Target, a xanthine dehydrogenase accessory factor from Fusobacteriales: MEELILKKILENLENHKKVALVTLTDVGGSTPRDTGSLMLVWENGETYGSIGGGKVEYFVTGEAVEALKQNTDRNFEHSLTPDGDLEMQCGGTVKGFIKIFRPNEKIVIAGGGHVGEKVLELAKFLGFTCEVIDDREDYIDKPSLQKADKITVGFYKDIVKDAAIDENTYVVIATKSHITDLEFVKEVLKTKARYIGTIGSRKKQIFLREELLQDGFSAEDIKRIYGPVGINISNQMPEEIAVSILAEILMVKNGGTTEHRKLEDSIVDNIVQKHLK

Starting minibinder, 92 residues: GNSSKGLFERYPKEHMRYFLTFLRIMLDDDDNTAIVVPGSRDNRSYVDIFLSNGETFTLTDEDLERLYYLFQNTEFGSFAEFDRLLRELRNR

Co-folded model of the target and the binder:
């Protein structure tokens, strides 16, 4: 049973699907359930394995579905008495844990040039699954790109469907041409990509948005684009640009800000004043 | 392509639209807006530029070829080269 559960978890992760693992950590009183019982739960409510069935399994399955939607591990505890939260007759308690297994977040890099190479390098360091897309045929064998989990060569307008872009995908667009940047961003806007970043100056960003509006994209669509890509810390080096891009991606991923952690000068001043007393 | 044809006839119309939009945006700033008027004369492309400050100038087919080459390249630094060339052509 345990081996099959592990295999199913791995298969789901390889297919970019999340799954919850439910286990009982403590059982008390007169209950048919065993500590260490295992069950998998999917977002659609399907299950594999069991934690003992019945009312407990029904409610815990619901809790696991909610945990999957929120991407949040959870503890649970239920009383099995008539006056408990499940209003059961068998007596006892169950405690358990819901662990969310989800695939690594994915970065798709359109353009394997100088910036794309450094984005790839940093993204791999940070643990992302990385795919590189380029229309230049010799880039499949380019040594600096071999860290990628997948390299795809083809026309940008045709290749987006092969990238399997979903709500856990972050897209960085840095192709060699304004035209190919525009072609690719049009296709990415049709996806649920969590992040769409485009390299280039403020004037390039105006250009992209004007052409997208001309092609029928909405104001809401074009506001999805992070452009110029990255937080405002770079000084033009590809390495520093890559850091600024990944910092912005991490802000989106983790719900962060660009606010400094430095202690405010007013607080430091107060500490100084107290010291001088 | 064919050197006897102007730029606007040698490339897809959609790509020329992108280029002309980009050119206008590069000429726009806080104090000045640009009207970009493409044309053809003696089988050569040109663009007349009208700025809101009253300034006008014309980009010849050869000028457009140079700018379009830079427009096709977004490699690090080529944006600055486009801008520098455009300023040079404006001031000649």
């Amino acid at each position: 049973m345990e081996e099959l559960i592990l295999k199913k978890i791995l298969e789901n992760l390889e297919n970019h699907k999340k799954v919850a693992l439910v286990t009982l950590t403590d059982v008390g009183g007169s209950t048919p359930r065993d500590t260490g019982s295992l069950m998998l739960v999917w977002e659609n409510g399907e299950t594999y394995g069991s934690i003992g069935g019945g009312k407990v399994e029904y409610f815990v399955t619901g809790e696991a579905v909610e945990a999957l939607k929120q991407n949040t591990d959870r503890n649970f505890e239920h009383s099995l008495t008539p006056d408990g939260d499940l209003e059961m007759q068998c007596g006892g308690t169950v405690k358990g844990f819901i662990k969310i297994f989800r695939p690594n977040e994915k970065i798709v890099i359109a353009g394997g040039g100088h910036v794309g190479e450094k984005v790839l390098e940093l993204a791999k360091f940070l643990g992302f699954t990385c795919e590189v897309i380029d229309d230049r045929e010799d880039y499949i064998d380019k040594p600096s790109l071999q860290k990628a989990d997948k390299i795809t060569v083809g026309f940008y307008k045709d290749i987006v469907k092969d990238a399997a872009i979903d709500e856990n995908t972050y897209v960085v667009i840095a192709t060699k041409s304004h035209i190919t940047d525009l072609e690719f961003v049009k296709e990415v806007l049709k996806t649920k990509a969590r992040y769409i970043g485009t390299i280039g100056s403020r004037k390039k960003q105006i250009f992209l948005r004007e052409e997208l509006l001309q092609d029928g994209f909405s104001a809401e669509d074009i506001k999805r684009i992070y452009g110029p890509v990255g937080i405002n810390i770079s000084n033009q080096m590809p390495e520093e640009i890559a850091v600024s891009i990944l910092a912005e991606i991490l802000m989106v991923k983790n719900g962060g800000t660009t606010e400094h952690r430095k202690l405010e000068d007013s607080i430091v001043d107060n500490i100084v004043q107290k010291h001088l007393k | 392509g064919n050197s006897s044809k102007g730029l606007f006839e040698r490339y897809p119309k959609e790509h020329m639209r992108y280029f002309l939009t980009f050119l206008r945006i590069m000429l726009d700033d806080d104090d000045n807006t640009a009207i970009v008027v493409p044309g053809s004369r003696d089988n050569r492309s040109y663009v007349d530029i009208f700025l809101s400050n009253g300034e006008t100038f014309t980009l010849t087919d050869e000028d457009l070829e140079r700018l379009y080459y830079l427009f096709q390249n977004t490699e690090f630094g080529s944006f600055a080269e486009f801008d520098r060339l455009l300023r040079e052509l404006r001031n000649r």

The site includes two helical stretches of the target, H178 to K186 and K203 to D215, and nearby loop residues such as R136, K176 and S201. Charged side chains surround the nonpolar I179, L182, I206 and F207. Below, residues numbered above 100 are the target's and the rest are the binder's. All structures and changes in binding come from computation, not experiment.

## Design 1

Binder D28 forms a backbone hydrogen bond with target K203, while R84 in helix 3 has no lasting contact. How does D28E + R84A compare with the start?

Result: The pair is predicted to boost binding and becomes the incumbent, the design on which further substitutions are made. E28 keeps the bond and A84 gains no partner, so the contacts leave the improvement unexplained.

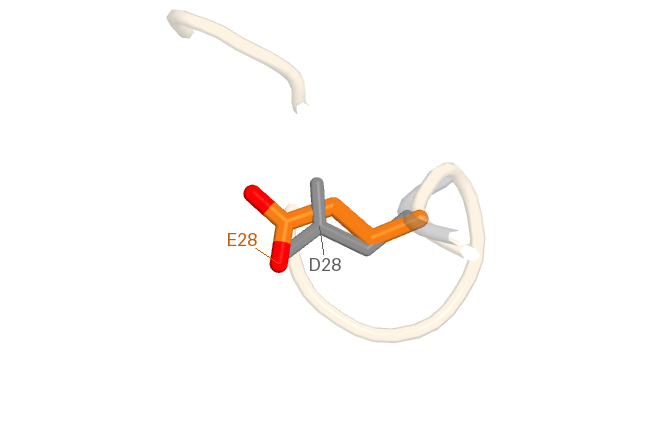
D28E, with the old side chain gray and the new orange; target residues, blue in other close-ups, are too distant to appear. These views use one predicted model apiece and draw its polar contacts as dashes; the text goes by what most predictions agree on, which may be fewer bonds.

## Design 2

Y18 in helix 1 lies against target I179, L182, F207 and E211 and hydrogen-bonds to K186. F71 in helix 2 touches H178, I179 and F207. What does Y18L + F71S do?

Result: It is predicted to diminish binding sharply. The binder cannot be placed reliably, probably because two rings covering the nonpolar patch are gone.

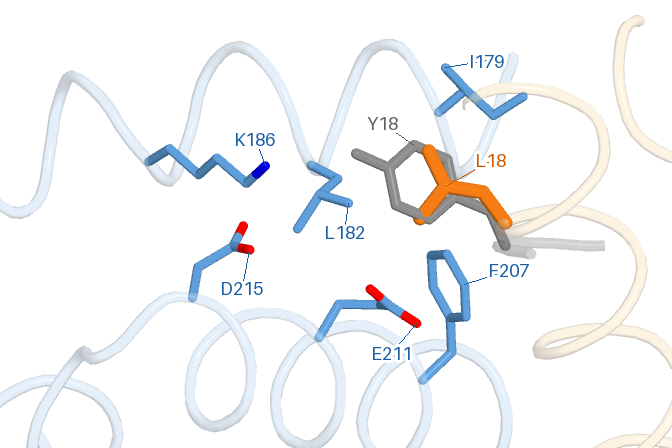
Y18L beside target I179, L182, K186 and F207.

## Design 3

In helix 1, E14 forms a salt bridge with target K186, and M26 rests against K203 and makes a backbone hydrogen bond to it. What follows from E14R + M26S?

Result: This pair is predicted to be harmful. R14 pairs with D215 but sits near the positive K186. S26 still bonds to K203, while E28 no longer does. Repulsion and the shifted contacts may both contribute.

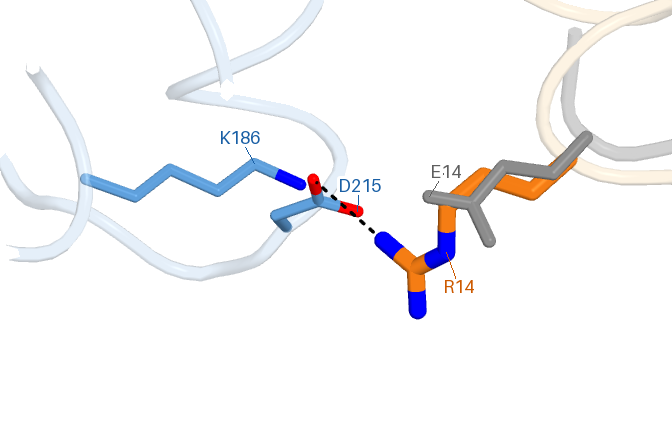
E14R with target K186 and D215.

## Design 4

E14 pairs with target K186, and R24, further along helix 1, with E210. How does E14P + R24K fare?

Result: It is predicted to be very harmful. Both salt bridges vanish, although lysine keeps the positive charge. Proline may also distort the helix.

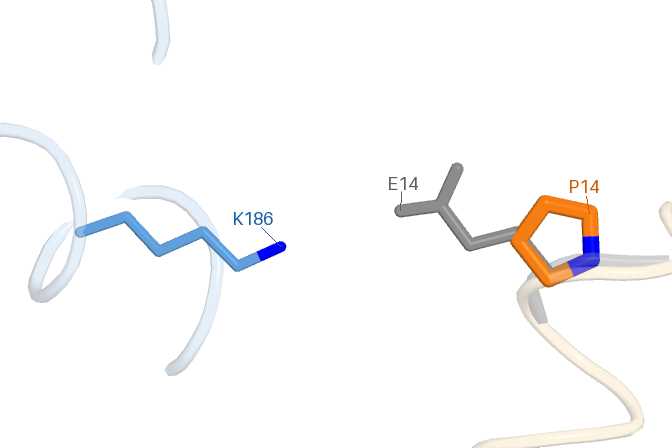
E14P near target K186.

## Design 5

Y18 spans the nonpolar patch and bonds to target K186, while I25 in helix 1 meets K203, I206 and F207. What is the effect of Y18F + I25V?

Result: These substitutions are predicted to diminish binding greatly. F18 loses the K186 bond and contact with I179, and V25 no longer reaches F207. The hydroxyl, isoleucine's extra carbon or both may matter.

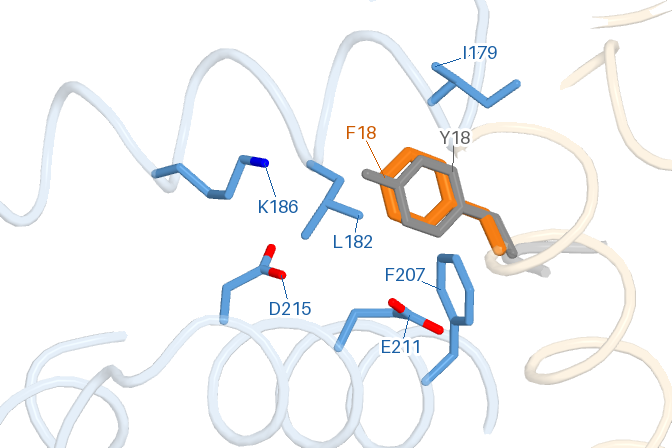
Y18F among target I179, L182, K186 and F207.

## Design 6

Y68 in helix 2 grazes target I179, and loop residue F76 leans on I241. What happens with Y68R + F76S?

Result: The combination is predicted to be harmful. R68 has no stable partner and S76 hydrogen-bonds to D181. Elsewhere, E14 loses K186 and T74 loses part of its hold on K176, which may outweigh the new bond.

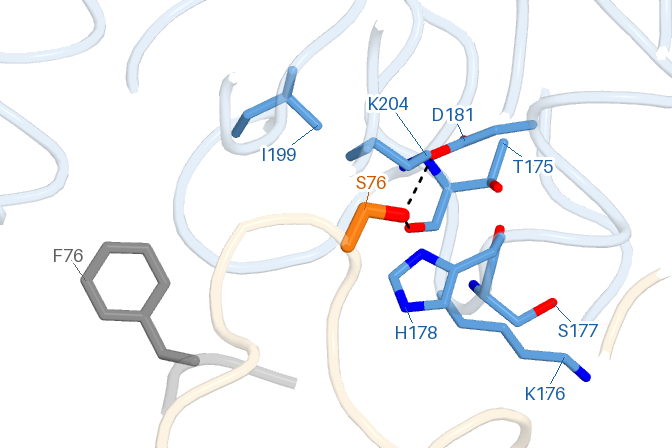
F76S, with the old binder overlaid on the new pose, near target K176, H178 and D181.

## Design 7

R24 bridges to target E210, and M26 lies against K203. Does R24L + M26K change binding?

Result: It is predicted to diminish binding severely, and no dependable binding arrangement emerges. Leucine cannot form the salt bridge, and lysine may repel K203.

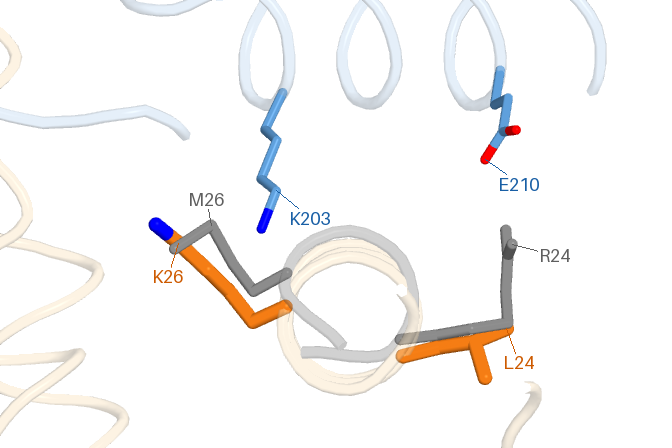
R24L + M26K with target K203 and E210.

## Design 8

What does R24F do alone, replacing the partner of target E210 with an aromatic ring?

Result: This substitution is predicted to be very harmful. The binder's placement becomes uncertain, suggesting that arginine's bridge to E210 is an anchor. That fits the earlier designs containing lysine or leucine here.

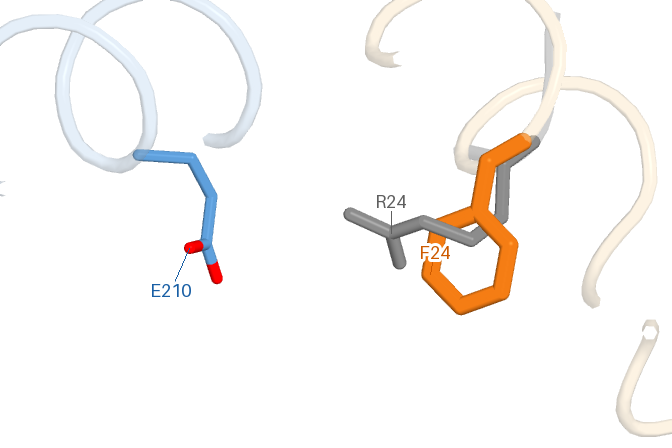
R24F beside target E210.

## Design 9

Y18 offers a ring to the nonpolar patch and a hydroxyl to target K186. How does Y18K perform?

Result: Lysine is predicted to diminish binding markedly. It still touches L182 and F207 but brings positive charge near K186, and the links from E14 to K186, R17 to D215 and T21 to E211 lose their salt bridges or hydrogen bond. Repulsion and the missing ring probably unsettle this stretch of helix.

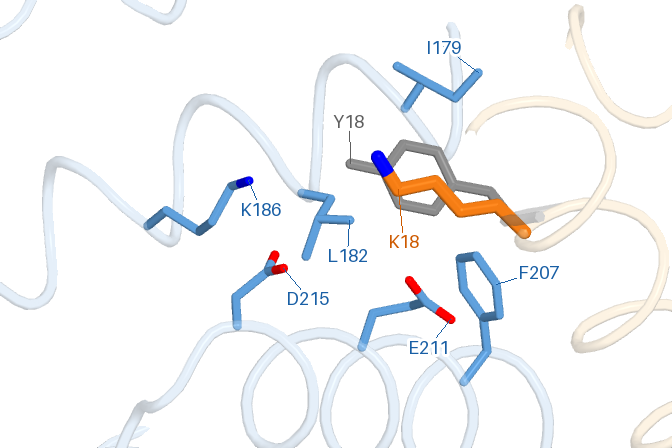
Y18K with target L182, K186, F207 and E211.

## Design 10

E14 pairs with target K186, and R17, a helical turn away, with E211 and D215. What comes of E14G + R17M?

Result: Together they are predicted to be harmful. G14 makes no lasting contact and M17 only brushes E211. The lost salt bridges are a likely cause, and glycine may loosen the helix.

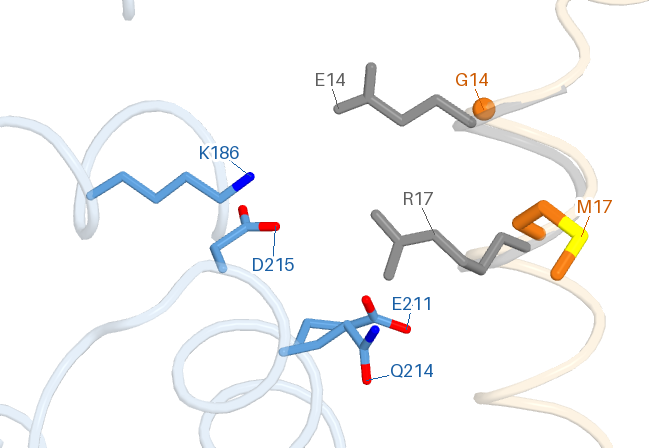
E14G + R17M facing target K186, E211, Q214 and D215.

## Design 11

F22 in helix 1 sits against target H178 and F207. What does F22A do?

Result: Alanine is predicted to diminish binding. It reaches only F207, while binder F79 trades S201 for H178 and K204. That adjustment apparently fails to replace the ring.

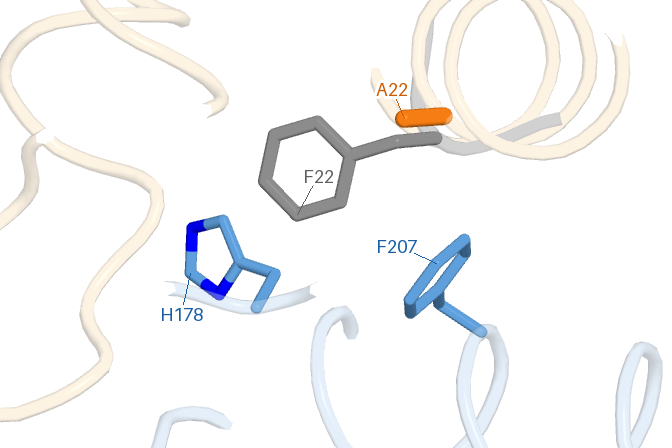
F22A beside target H178 and F207.

## Design 12

T21 in helix 1 touches target F207 and hydrogen-bonds to E211, while E28 has a backbone bond with K203. How does T21D + E28M compare with the incumbent?

Result: It is predicted to be harmful. M28 keeps its bond and R17 gains one to Q214, but D21 loses F207 and puts negative charge beside E211, the likelier source of trouble.

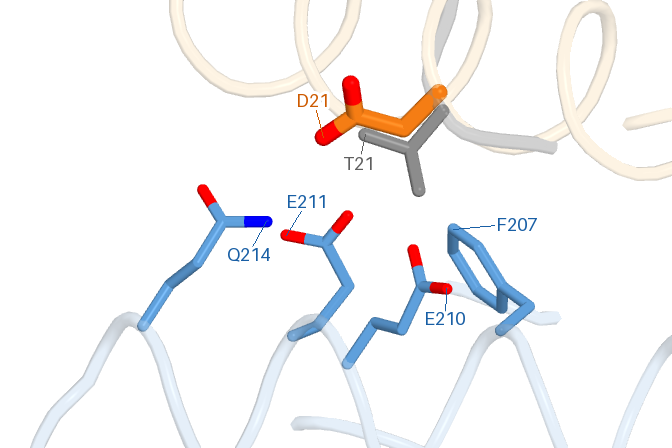
T21D among target F207, E210, E211 and Q214.

## Design 13

The binder's terminal G1 has no persistent partner, and F76 contacts target I241. What is the effect of G1S + F76G?

Result: The pair is predicted to be helpful and is carried into the new incumbent. Neither new residue holds a target contact, so the reason is unclear. Glycine might let the loop settle more easily, and the I241 contact appears dispensable.

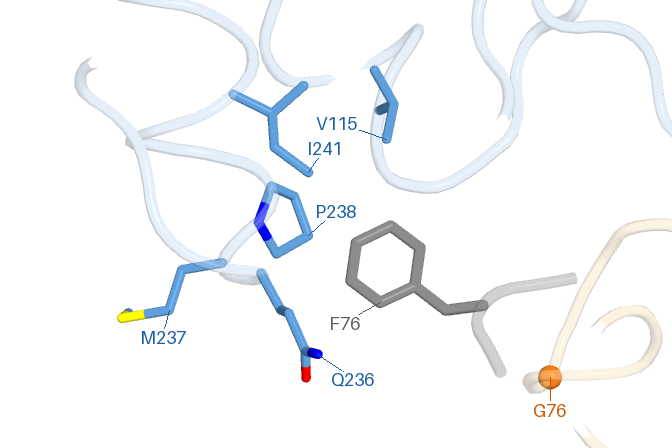
F76G near target V115, M237, P238 and I241.

## Design 14

E14 bridges to target K186 while lying near the negative D215, and M26 contacts K203. What follows from E14S + M26L?

Result: This design is predicted to diminish binding. L26 preserves the K203 contacts, whereas S14 loses the bridge. That points toward position 14, though neither substitution is tested alone.

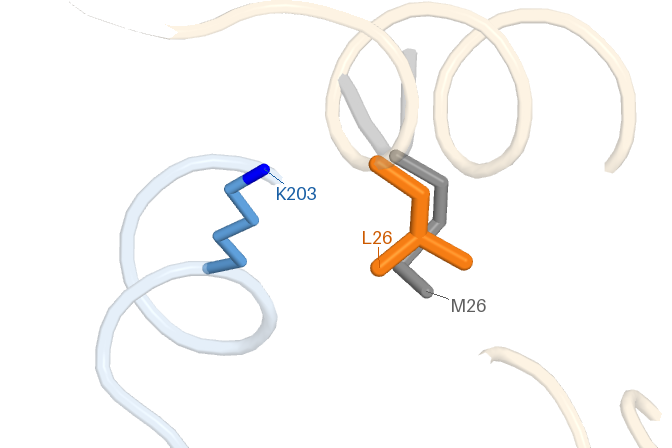
M26L beside target K203.

## Design 15

Loop residue T74 hydrogen-bonds to the backbone of target T175 and K176 and nestles against K176, S177 and H178. E55, in a strand, has no regular partner. How does E55S + T74N fare?

Result: It is predicted to be harmful. S55 stays uninvolved, and N74 touches and bonds to H178 alone. Threonine probably fits the target's backbone better.

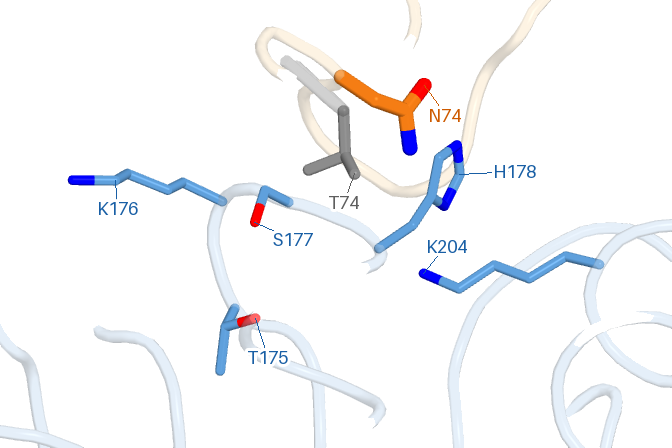
T74N with target T175, K176, S177 and H178.

## Design 16

F79 in helix 3 rests against target S201 and K203. What happens with F79D?

Result: Aspartate is predicted to boost binding, and this design becomes the incumbent. D79 hydrogen-bonds to H178 and S201, and E75 gains a backbone bond with K176, although Q72 loses its bond to S177 and T74 its bond to T175. A small acceptor seems to suit this polar, lysine-flanked spot better than a ring.

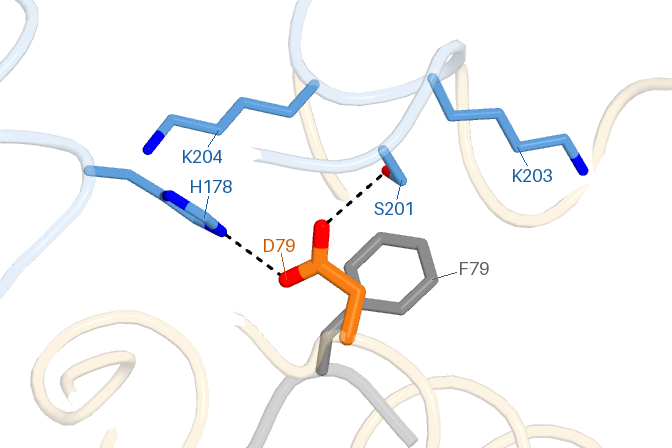
F79D among target H178, S201, K203 and K204.

## Design 17

T21 lies against target F207 and bonds to the acidic E211. What does T21R do?

Result: Arginine is predicted to be very harmful. No reliable placement is found. Despite its complementary charge, it is probably too bulky here.

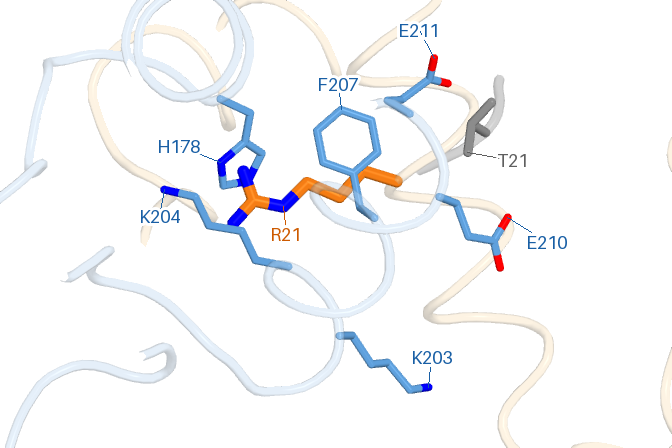
T21R, overlaid on the earlier design's pose, near target F207, E210 and E211.

## The final design

The best is design 16, carrying G1S + D28E + F76G + F79D + R84A, which together are predicted to boost binding greatly over the start.

Final sequence: SNSSKGLFERYPKEHMRYFLTFLRIMLEDDDNTAIVVPGSRDNRSYVDIFLSNGETFTLTDEDLERLYYLFQNTEGGSDAEFDALLRELRNR

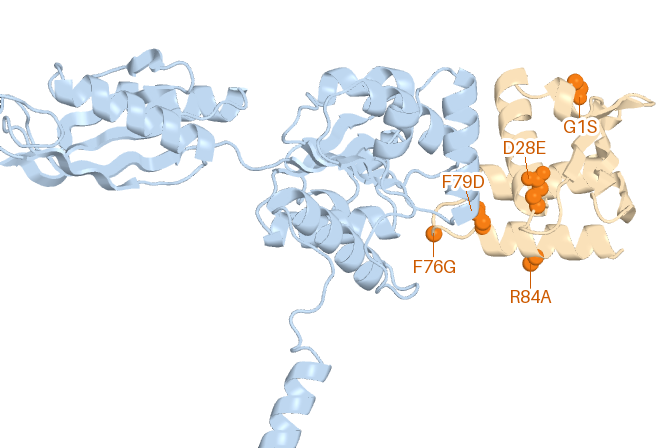
The final complex, with the target pale blue, the binder pale orange and side chains that differ from the start as orange spheres.

The predictions favor a binder that covers target I179, L182, I206 and F207 with aromatic Y18, F22 and F71 and branched I25, with a small, neutral hydrogen bonder at 21. Around this core, they favor arginine at 24 for target E210 and at 17 for E211 and D215. Single substitutions support Y18, T21, F22 and R24, while the evidence for the others comes from pairs. Glutamate at 14 also looks preferable in paired changes, though its salt bridge is not among the final contacts.

At the polar edge, the predictions favor threonine at 74 against the target's K176 backbone and aspartate at 79 for H178 and S201, with no ring needed at 76. They disfavor shrinking the core side chains, crowding position 21, giving up the arginine salt bridges, and placing like charges beside target K186 or E211.